The target is a DUF4031 domain-containing protein from Methylobacteriaceae. Its binding site combines a proline-rich loop near the N-terminus with neighbouring helices that carry both charged and hydrophobic side chains.

Target sequence: MNISLPRAPAPAIYVDDAIHSWRGRLWAHLFSPDIEALHEFAARLGMRRDWFQQPPKASWPHYDLTESRRSQALRLGAVAADRSTTLEVAWRLQGTLTPAREARLAAYRASLPSISRPAPRPVQFALPGL

The binder is a nanobody (VHH), which starts as: QVQLVESGGGLVQPGGSLRLSCAASGRNFSNYSMNWVRQPPGKGLEWVSGIYPYGNETTYADSVEGRFTIIRDNDKKMVYLQMTSLKTEDTAVYYCARTKGYDGELDYEGQGTQVTVSS

Predicted complex (target, then binder):
């Protein structure tokens, strides 16, 4: 039996690393290029809608996550984002992803090492402060 | 309440072009991903293309990639589908739909617009 109605590709819901220090805790961002999908996902994490950050209070649309909520988000299907993905999505949401910024992201991504060797556990990514 | 009104369909020869329009009403249009879906004669609905709220990221079904372009205008609450290099397989009723959930569920309201690609 076929699925009767099509679906769009599922919108990505992202979490970045919990590196933002505030009030003695490390915080991460929950974000998506699809804002309504983001709100629905945040509600499933038990987050209140009024916790949503956006201009003018914040520079880009997101929710702030504790480390424990970040872990829960990952278990619910959120995707870990590296810094280049976080910047790209933030700049798209702001409307500030200029050609110069696209070029910077492309250059950064081209500089990442390609890891395809069968070595046991030597993962070293030196990411200078991006 | 959201209303979506599709237009711009018609009869075109293979290799031709058409531009479909979708006029949306309702609040928060700029917060929703928008999509085109189509129903070929005697077949089920299939997803064609999507565009994120700020118009800066688009997705396409494999069968139309490179030939169709989805565009949105948040100020006018419009979505467009620019179709080129049309094939007889593109014959369908085309519907505009918004994404309503994080799992890709689609919300439809319009009557669609008929595209017929025929010699």
């Amino acid at each position: 039996m076929n699925i009767s109605l099509p679906r769009a590709p599922a919108p990505a819901i992202y979490v970045d690393d919990a590196i933002h220090s505030w009030r003695g805790r490390l915080w991460a961002h929950l974000f998506s290029p699809d804002i309504e999908a983001l709100h629905e996902f945040a509600a499933r994490l038990g987050m209140r809608r009024d916790w949503f950050q956006q201009p003018p209070k914040a520079s880009w649309p997101h929710y702030d996550l504790t480390e424990s909520r970040r872990s829960q988000a990952l278990r619910l299907g959120a995707v870990a984002a590296d810094r280049s993905t976080t910047l790209e999505v933030a700049w798209r949401l702001q409307g500030t992803l200029t050609p110069a910024r696209e070029a910077r992201l492309a250059a950064y991504r081209a500089s990442l090492p390609s890891i395809s060797r069968p070595a046991p556990r030597p993962v070293q990514f030196a990411l200078p402060g991006l | 309440q959201v209303q979506l009104v599709e237009s711009g369909g018609g009869l075109v020869q293979p290799g031709g072009s058409l531009r479909l329009s979708c006029a949306a009403s309702g609040r928060n249009f700029s917060n929703y991903s928008m999509n085109w879906v189509r129903q070929p004669p005697g077949k089920g609905l299939e997803w064609v293309s999507g565009i994120y709220p700020y118009g800066n990221e688009t997705t396409y079904a494999d069968s139309v990639e490179g030939r169709f372009t989805i565009i949105r205008d948040n100020d006018k609450k419009m979505v467009y589908l620019q179709m080129t290099s049309l094939k007889t397989e593109d014959t369908a009723v085309y519907y505009c739909a918004r994404t309503k959930g994080y799992d890709g569920e689609l919300d439809y309201e319009g009557q669609g617009t008929q595209v017929t690609v025929s010699s």

Residues are numbered sequentially along each chain, not by an antibody scheme. All structures and effects described here come from computation, not experiment. Each round mutates the best design so far, called the reference, and mutations are carried forward only when the variant becomes the new reference.

Q: In CDR2, the binder's second recognition loop, Tyr54 rests against the target's Leu93. Could Y54K weaken the interaction?

A: Yes, it likely weakens it greatly. The variant has no reliable predicted binding position. Lysine probably makes a poor substitute for an aromatic ring beside a hydrophobic leucine.

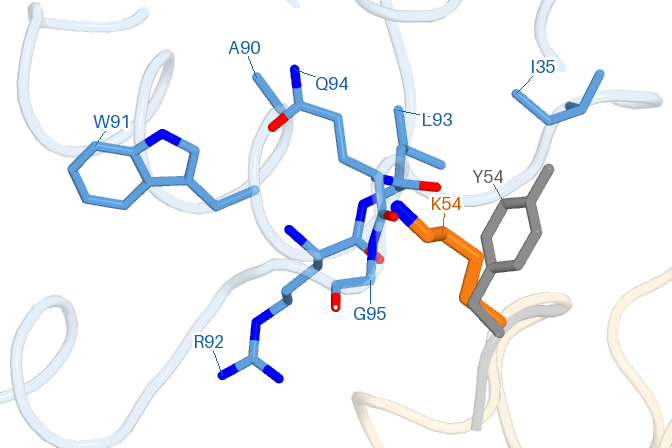
Y54K, laid onto the earlier design's pose, with the old side chain gray, the new one orange and target residues, including Ile35, Arg92 and Leu93, blue. Only one of the repeated predictions is pictured each time, with dashes for its possible hydrogen bonds; only those that persist from model to model count as bonds in the text.

Q: The binder's neighbouring Gly55 has no steady contact with the target. May I ask whether G55S is bad news for binding?

A: No, the prediction is neither good nor bad. Serine reaches the target's Arg92, but the added contact brings no clear benefit, so glycine stays.

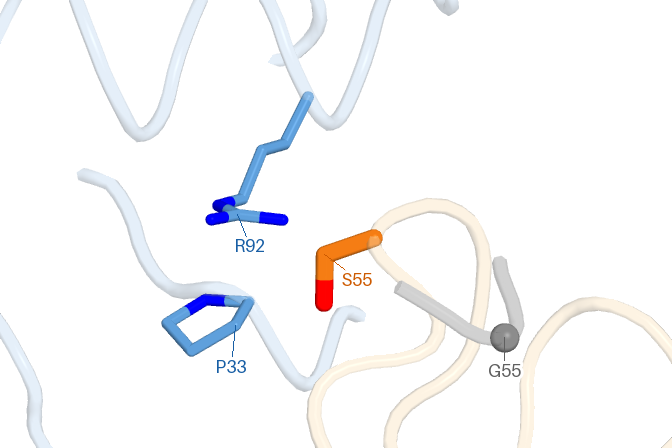
G55S near the target's Pro33 and Arg92, with the old binder laid onto the new pose.

Q: Tyr52 of CDR2 lies against the target's Pro11, Pro33 and Asp34. Is the Y52W variant worse at binding than the reference?

A: Yes, it is predicted to be worse, and it cannot be placed on the target with confidence. Aromatic rings generally pack well on proline, but tryptophan's double ring may be too large for this space.

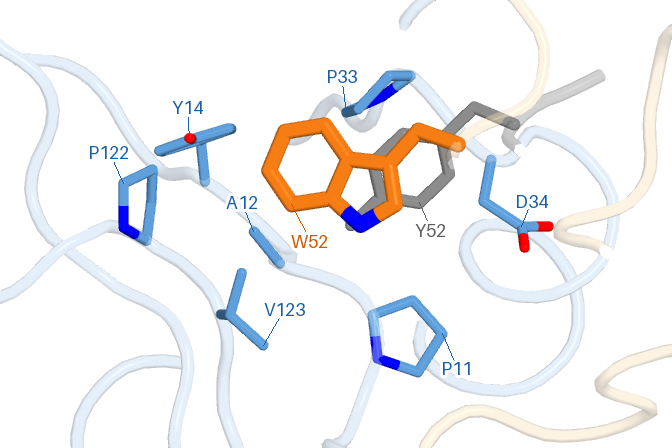
Y52W with the target's Pro11, Tyr14, Pro33 and Asp34.

Q: In CDR3, Gly104 forms a backbone-to-backbone hydrogen bond with the target's Ala8, and Tyr108 grazes the target's Pro6. Does G104T+Y108N weaken binding?

A: Yes, it is expected to, and no dependable complex emerges. A branched threonine could crowd the backbone pairing, although this round cannot separate that from the loss of the tyrosine.

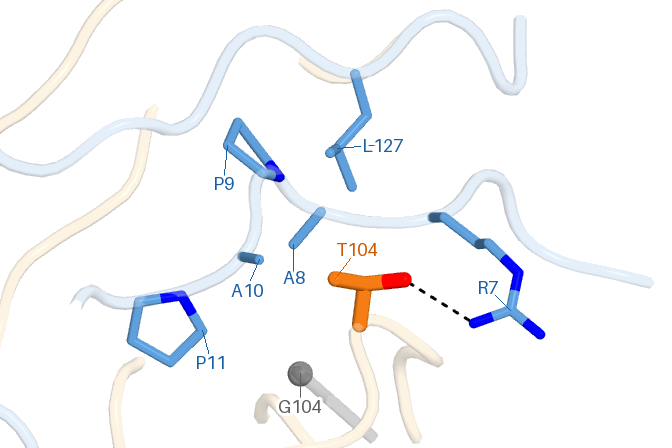
G104T beside the target's loop from Arg7 to Pro11.

Q: Asp103 of CDR3 makes a salt bridge with the target's Arg7. Could D103F weaken the interaction?

A: Yes, it likely does. The modelled binder no longer settles into a clear position. Phenylalanine is bulky and offers arginine neither an opposite charge nor a side-chain oxygen for hydrogen bonding, which may explain the loss.

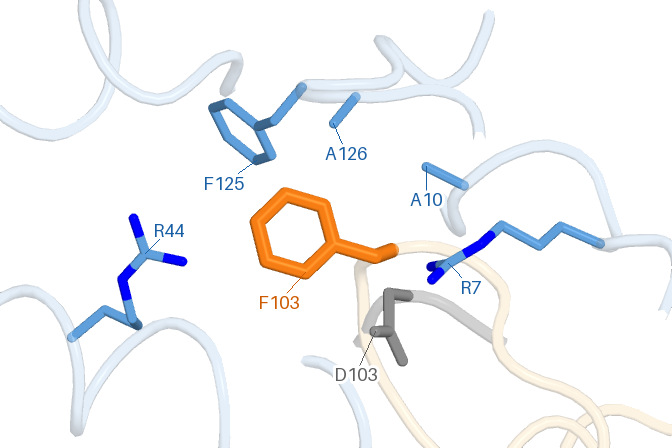
D103F with the target's Arg7, Ala10 and Arg44.

Q: The binder's Tyr52 touches the target's Pro11, Pro33 and Asp34, while its Asn56 meets the target's Arg92 through packing and a backbone hydrogen bond. Would you mind telling me whether Y52F+N56T is bad news for binding?

A: Yes, the prediction is bad news, and the arrangement of the complex becomes uncertain. Removing the tyrosine hydroxyl or adding a branched side chain to CDR2 could be responsible; neither is tested alone.

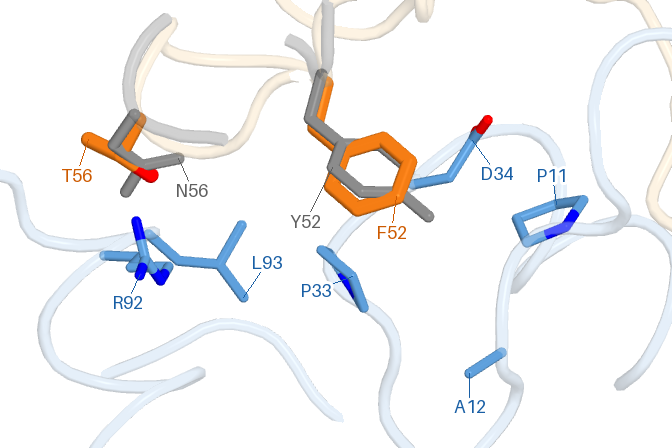
Y52F+N56T with the target's Pro11, Pro33, Asp34 and Arg92.

Q: The binder's Gly104 pairs its backbone with that of the target's Ala8. Does the G104V variant bind less well than the reference?

A: Yes, its predicted binding is far worse, with no convincing placement on the target. This single mutation shows that position 104 is sensitive by itself. The two backbones probably approach too closely to admit valine.

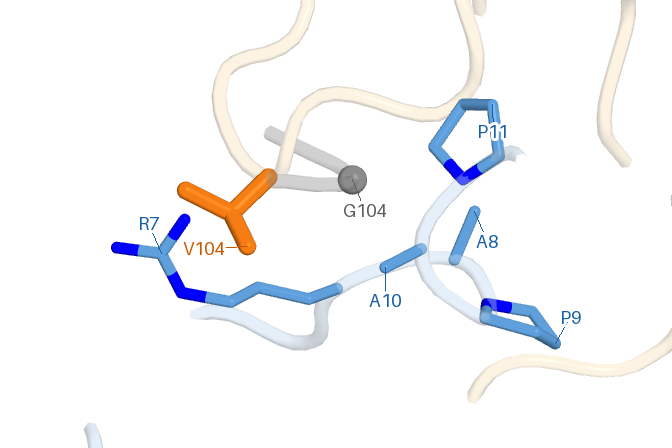
G104V, laid onto the earlier design's pose, beside target residues Arg7 to Pro11.

Q: Pro53 of CDR2 sits against the target's Asp34. Does P53G weaken binding?

A: No, it greatly strengthens predicted binding, and the variant becomes the reference. Gly53 only brushes the target's Pro33, but Asn31 of CDR1 gains a backbone-to-backbone hydrogen bond with the target's Ile35. The binder's Tyr102 meanwhile loses contact with the target's Ala37. Removing the rigid proline ring may let the neighbouring loops seat better, so that the benefit appears away from the mutation.

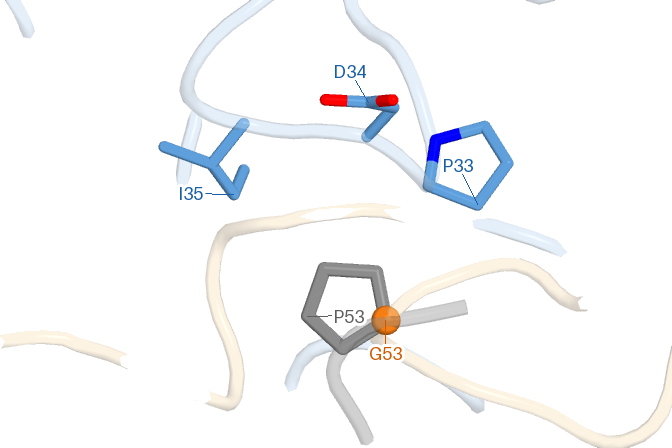
P53G with the target's Pro33, Asp34 and Ile35.

Q: The binder's Gly104 still bonds to the backbone of the target's Ala8, next to Arg7. Could G104D weaken the interaction?

A: Yes, it likely weakens it severely, leaving no trustworthy model of the complex. A nearby positive charge apparently cannot make up for placing a side chain at this backbone contact.

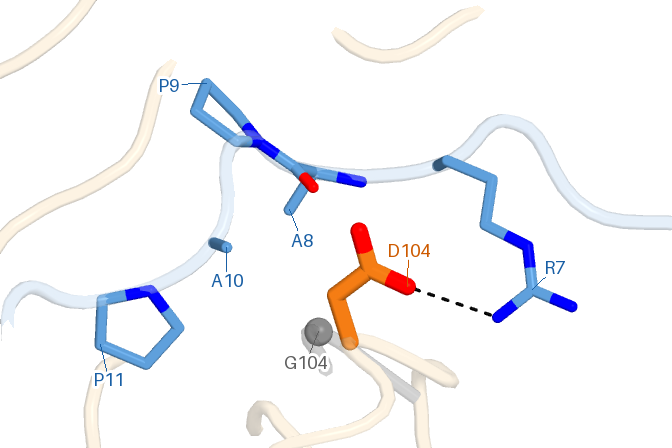
G104D beside the target's Arg7, Ala8 and Pro9.

Q: In the current reference, the binder's Asn56 only skims the target's Arg92. May I ask whether N56Y is bad news for binding?

A: No, computed binding is about the same, and the mutation is not kept. The tyrosine finds no steady partner on the target, so little seems to be lost or gained.

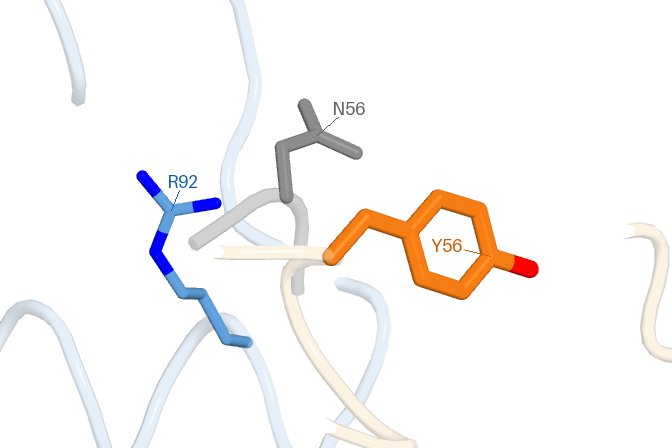
N56Y with the target's Arg92.

Q: Tyr32 of CDR1 leans on the target's Glu36. Is the Y32N variant worse at binding than the reference?

A: No, it is predicted to be roughly equivalent, and tyrosine stays. Asparagine touches the same glutamate, suggesting that this contact does not require a ring.

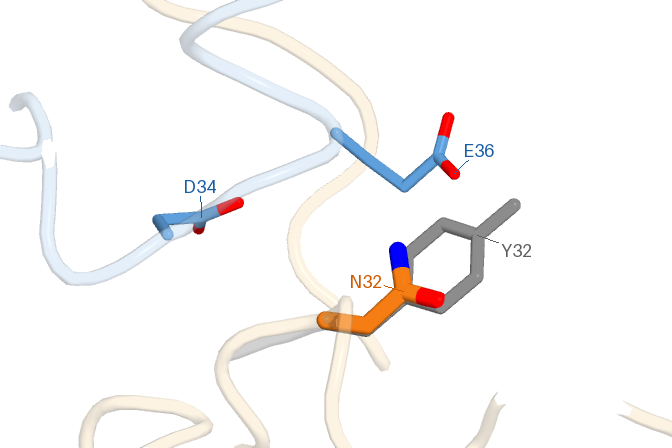
Y32N with the target's Asp34 and Glu36.

Q: The binder's Asp103 retains its salt bridge to the target's Arg7. Does D103T weaken binding?

A: No, it strengthens modelled binding and joins P53G in the reference. Thr103 hydrogen-bonds to Arg7 through both backbone and side chain, and the binder's Tyr102 gains packing against the target's Ile13. A small polar residue may satisfy the arginine while positioning CDR3 better. A salt bridge is not automatically the best way to meet a charge.

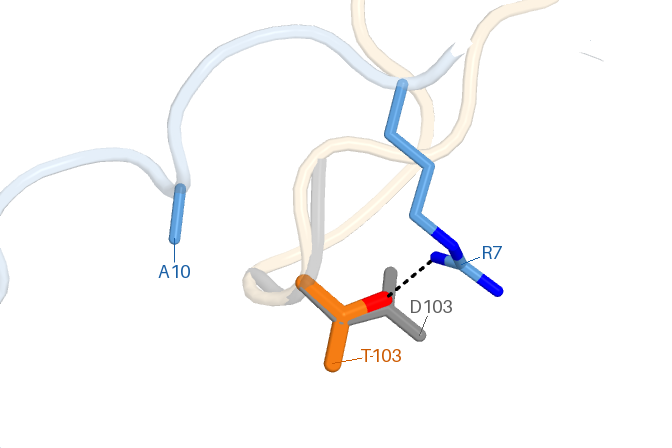
D103T with the target's Arg7 and Ala10.

Q: Gly101 of CDR3 makes only glancing contact with the target's Pro11, Ala37 and Glu40. Could G101F weaken the interaction?

A: Yes, it likely weakens it. Phenylalanine presses against Glu40, but the binder's Leu106 loses its contact with the target's Arg7. The large ring may displace the loop while gaining little from a charged neighbour.

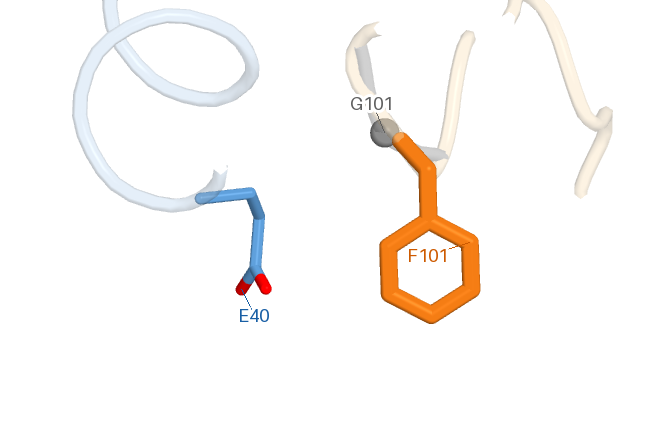
G101F with the target's Glu40.

Q: With Thr103 beside it, the binder's Gly104 keeps its backbone bond to the target's Ala8. If you don't mind my asking, is G104E bad news for binding?

A: Yes, the prediction is very bad news, and no well-defined complex forms in the model. Valine, aspartate and glutamate each fare poorly here despite their different chemistry. The position probably needs glycine's small size or its unusual backbone freedom.

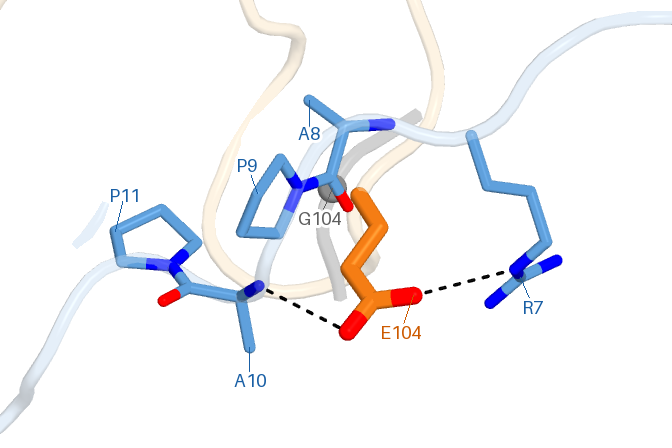
G104E beside target residues Arg7 to Pro11.

Q: The binder's Tyr102 nestles among the target's Ile13, Glu40, Phe41 and Arg44, with a backbone hydrogen bond to Glu40 and a side-chain one to Arg44. Its neighbour Thr103 hydrogen-bonds to the target's Arg7. Is the Y102F+T103D variant worse at binding than the reference?

A: Yes, it is computed to be worse. Phe102 loses both packing and hydrogen bonding with Arg44 but keeps the other contacts, while Asp103 restores the salt bridge. Undoing the favorable D103T probably explains at least part of the decline, so the value of the tyrosine hydroxyl remains uncertain.

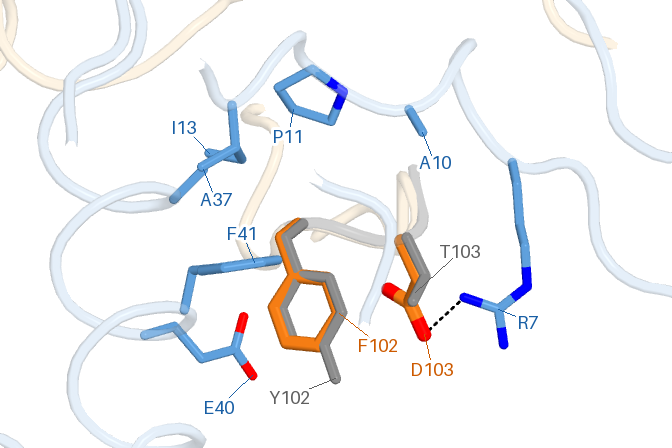
Y102F+T103D with the target's Arg7, Ile13, Glu40 and Phe41.

Q: The binder's Tyr32 still rests on the target's Glu36. Does Y32F weaken binding?

A: No, predicted binding looks unaffected, and the reference stands. Phenylalanine preserves the contact, as asparagine does, so neither the hydroxyl nor the ring seems essential.

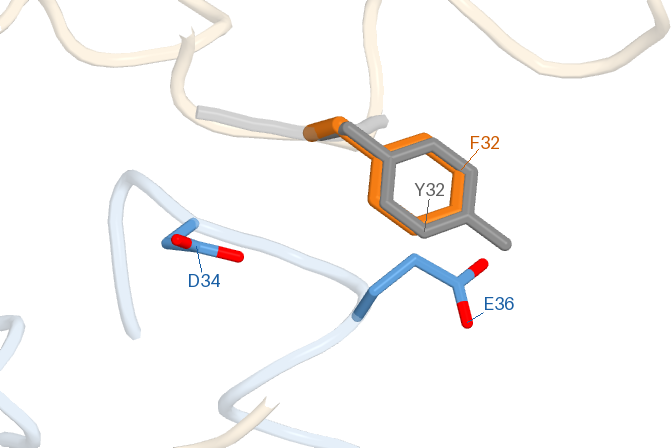
Y32F with the target's Asp34 and Glu36.

Q: The binder's Asn31 packs against the target's Ile35 and Glu36, pairs with their backbones and also hydrogen-bonds to Glu36 through its side chain. The binder's Tyr54 touches the target's Ile35 and Leu93. Could N31D+Y54L weaken the interaction?

A: Yes, it likely weakens it sharply. Asp31 keeps the packing on Ile35 and the backbone bond to Glu36, but loses its other hydrogen bonds and brings a negative charge close to that glutamate. Leu54 reaches only Leu93. The binder's Tyr52 also loses its contact with the target's Pro11 and a hydrogen bond to the backbone of Ala12. Charge repulsion and reduced packing are both plausible causes, and this round cannot separate them.

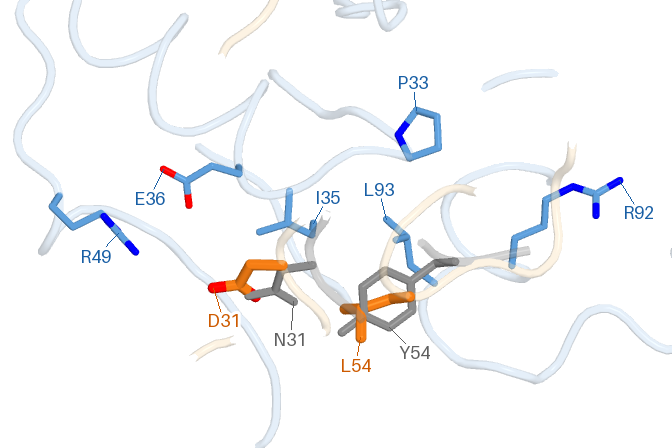
N31D+Y54L with the target's Ile35, Glu36, Arg92 and Leu93.

Q: Neither Asn56 nor Glu57 of CDR2 now has a steady contact with the target. May I ask whether N56Y+E57R is bad news for binding?

A: No, the prediction is very good news, and both mutations enter the reference. Tyr56 hydrogen-bonds to the target's Tyr14 and packs among Tyr14, Pro33, Glu88, Val89 and Arg92, while Arg57 forms a salt bridge with Glu88. The binder's Asn28 and the backbone of its Gly53 gain hydrogen bonds to the target's Glu36 and Asp34, respectively. The binder's Tyr52 leaves the target's Pro11 and Pro33 and shifts its hydrogen bond from the backbone of Ala12 to that of Ala10.

Since N56Y alone makes little difference in an earlier reference, reversing the charge at position 57 may draw the loop close enough for the tyrosine to engage. E57R is not tested alone, however, so the gain belongs to the pair.

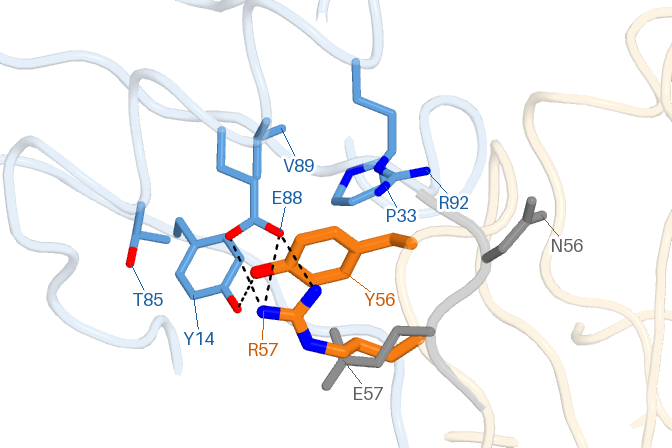
N56Y+E57R with the target's Tyr14, Pro33, Glu88, Val89 and Arg92, the old binder laid onto the new pose.

The best design overall carries P53G+N56Y+E57R+D103T. It is predicted to bind far better than the starting nanobody, and its interface is modelled with confidence.

Final sequence: QVQLVESGGGLVQPGGSLRLSCAASGRNFSNYSMNWVRQPPGKGLEWVSGIYGYGYRTTYADSVEGRFTIIRDNDKKMVYLQMTSLKTEDTAVYYCARTKGYTGELDYEGQGTQVTVSS

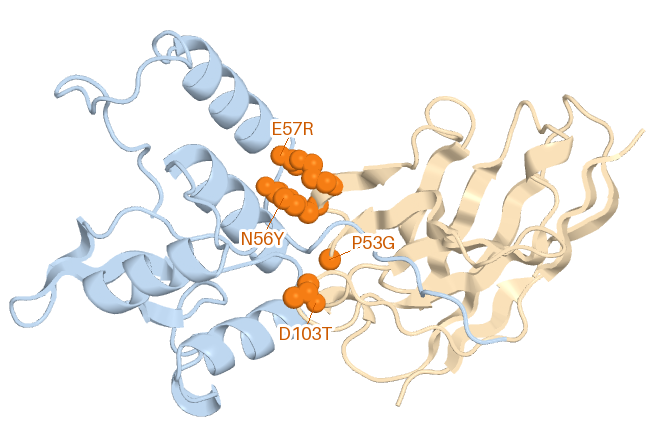
The whole final complex, with the target pale blue, the binder pale orange and side chains that differ from the start as orange spheres.

Along the target's N-terminal loop, the predictions favor a close backbone fit: glycine at binder position 104 to pair with Ala8, and a small polar threonine at 103 to meet Arg7. The binder's Leu45, Trp47 and Leu106 add hydrophobic packing on this loop, and its Glu105 adds a salt bridge to Arg7. Nearby, its Tyr102 sets a ring against the target's Ile13 and Phe41 while hydrogen-bonding to Arg44.

Across the helices, they favor a neutral asparagine at binder position 31 by the target's Glu36, flexible glycine at 53, tyrosine at 54 against the target's Leu93, and tyrosine at 56 together with arginine at 57 near the target's Tyr14 and Glu88. Binder positions 32 and 55 tolerate the substitutions tried. The predictions argue against side chains at 104, bulky rings at 101 or 103, tryptophan at 52 and lysine at 54, and, less certainly, a negative charge at 31.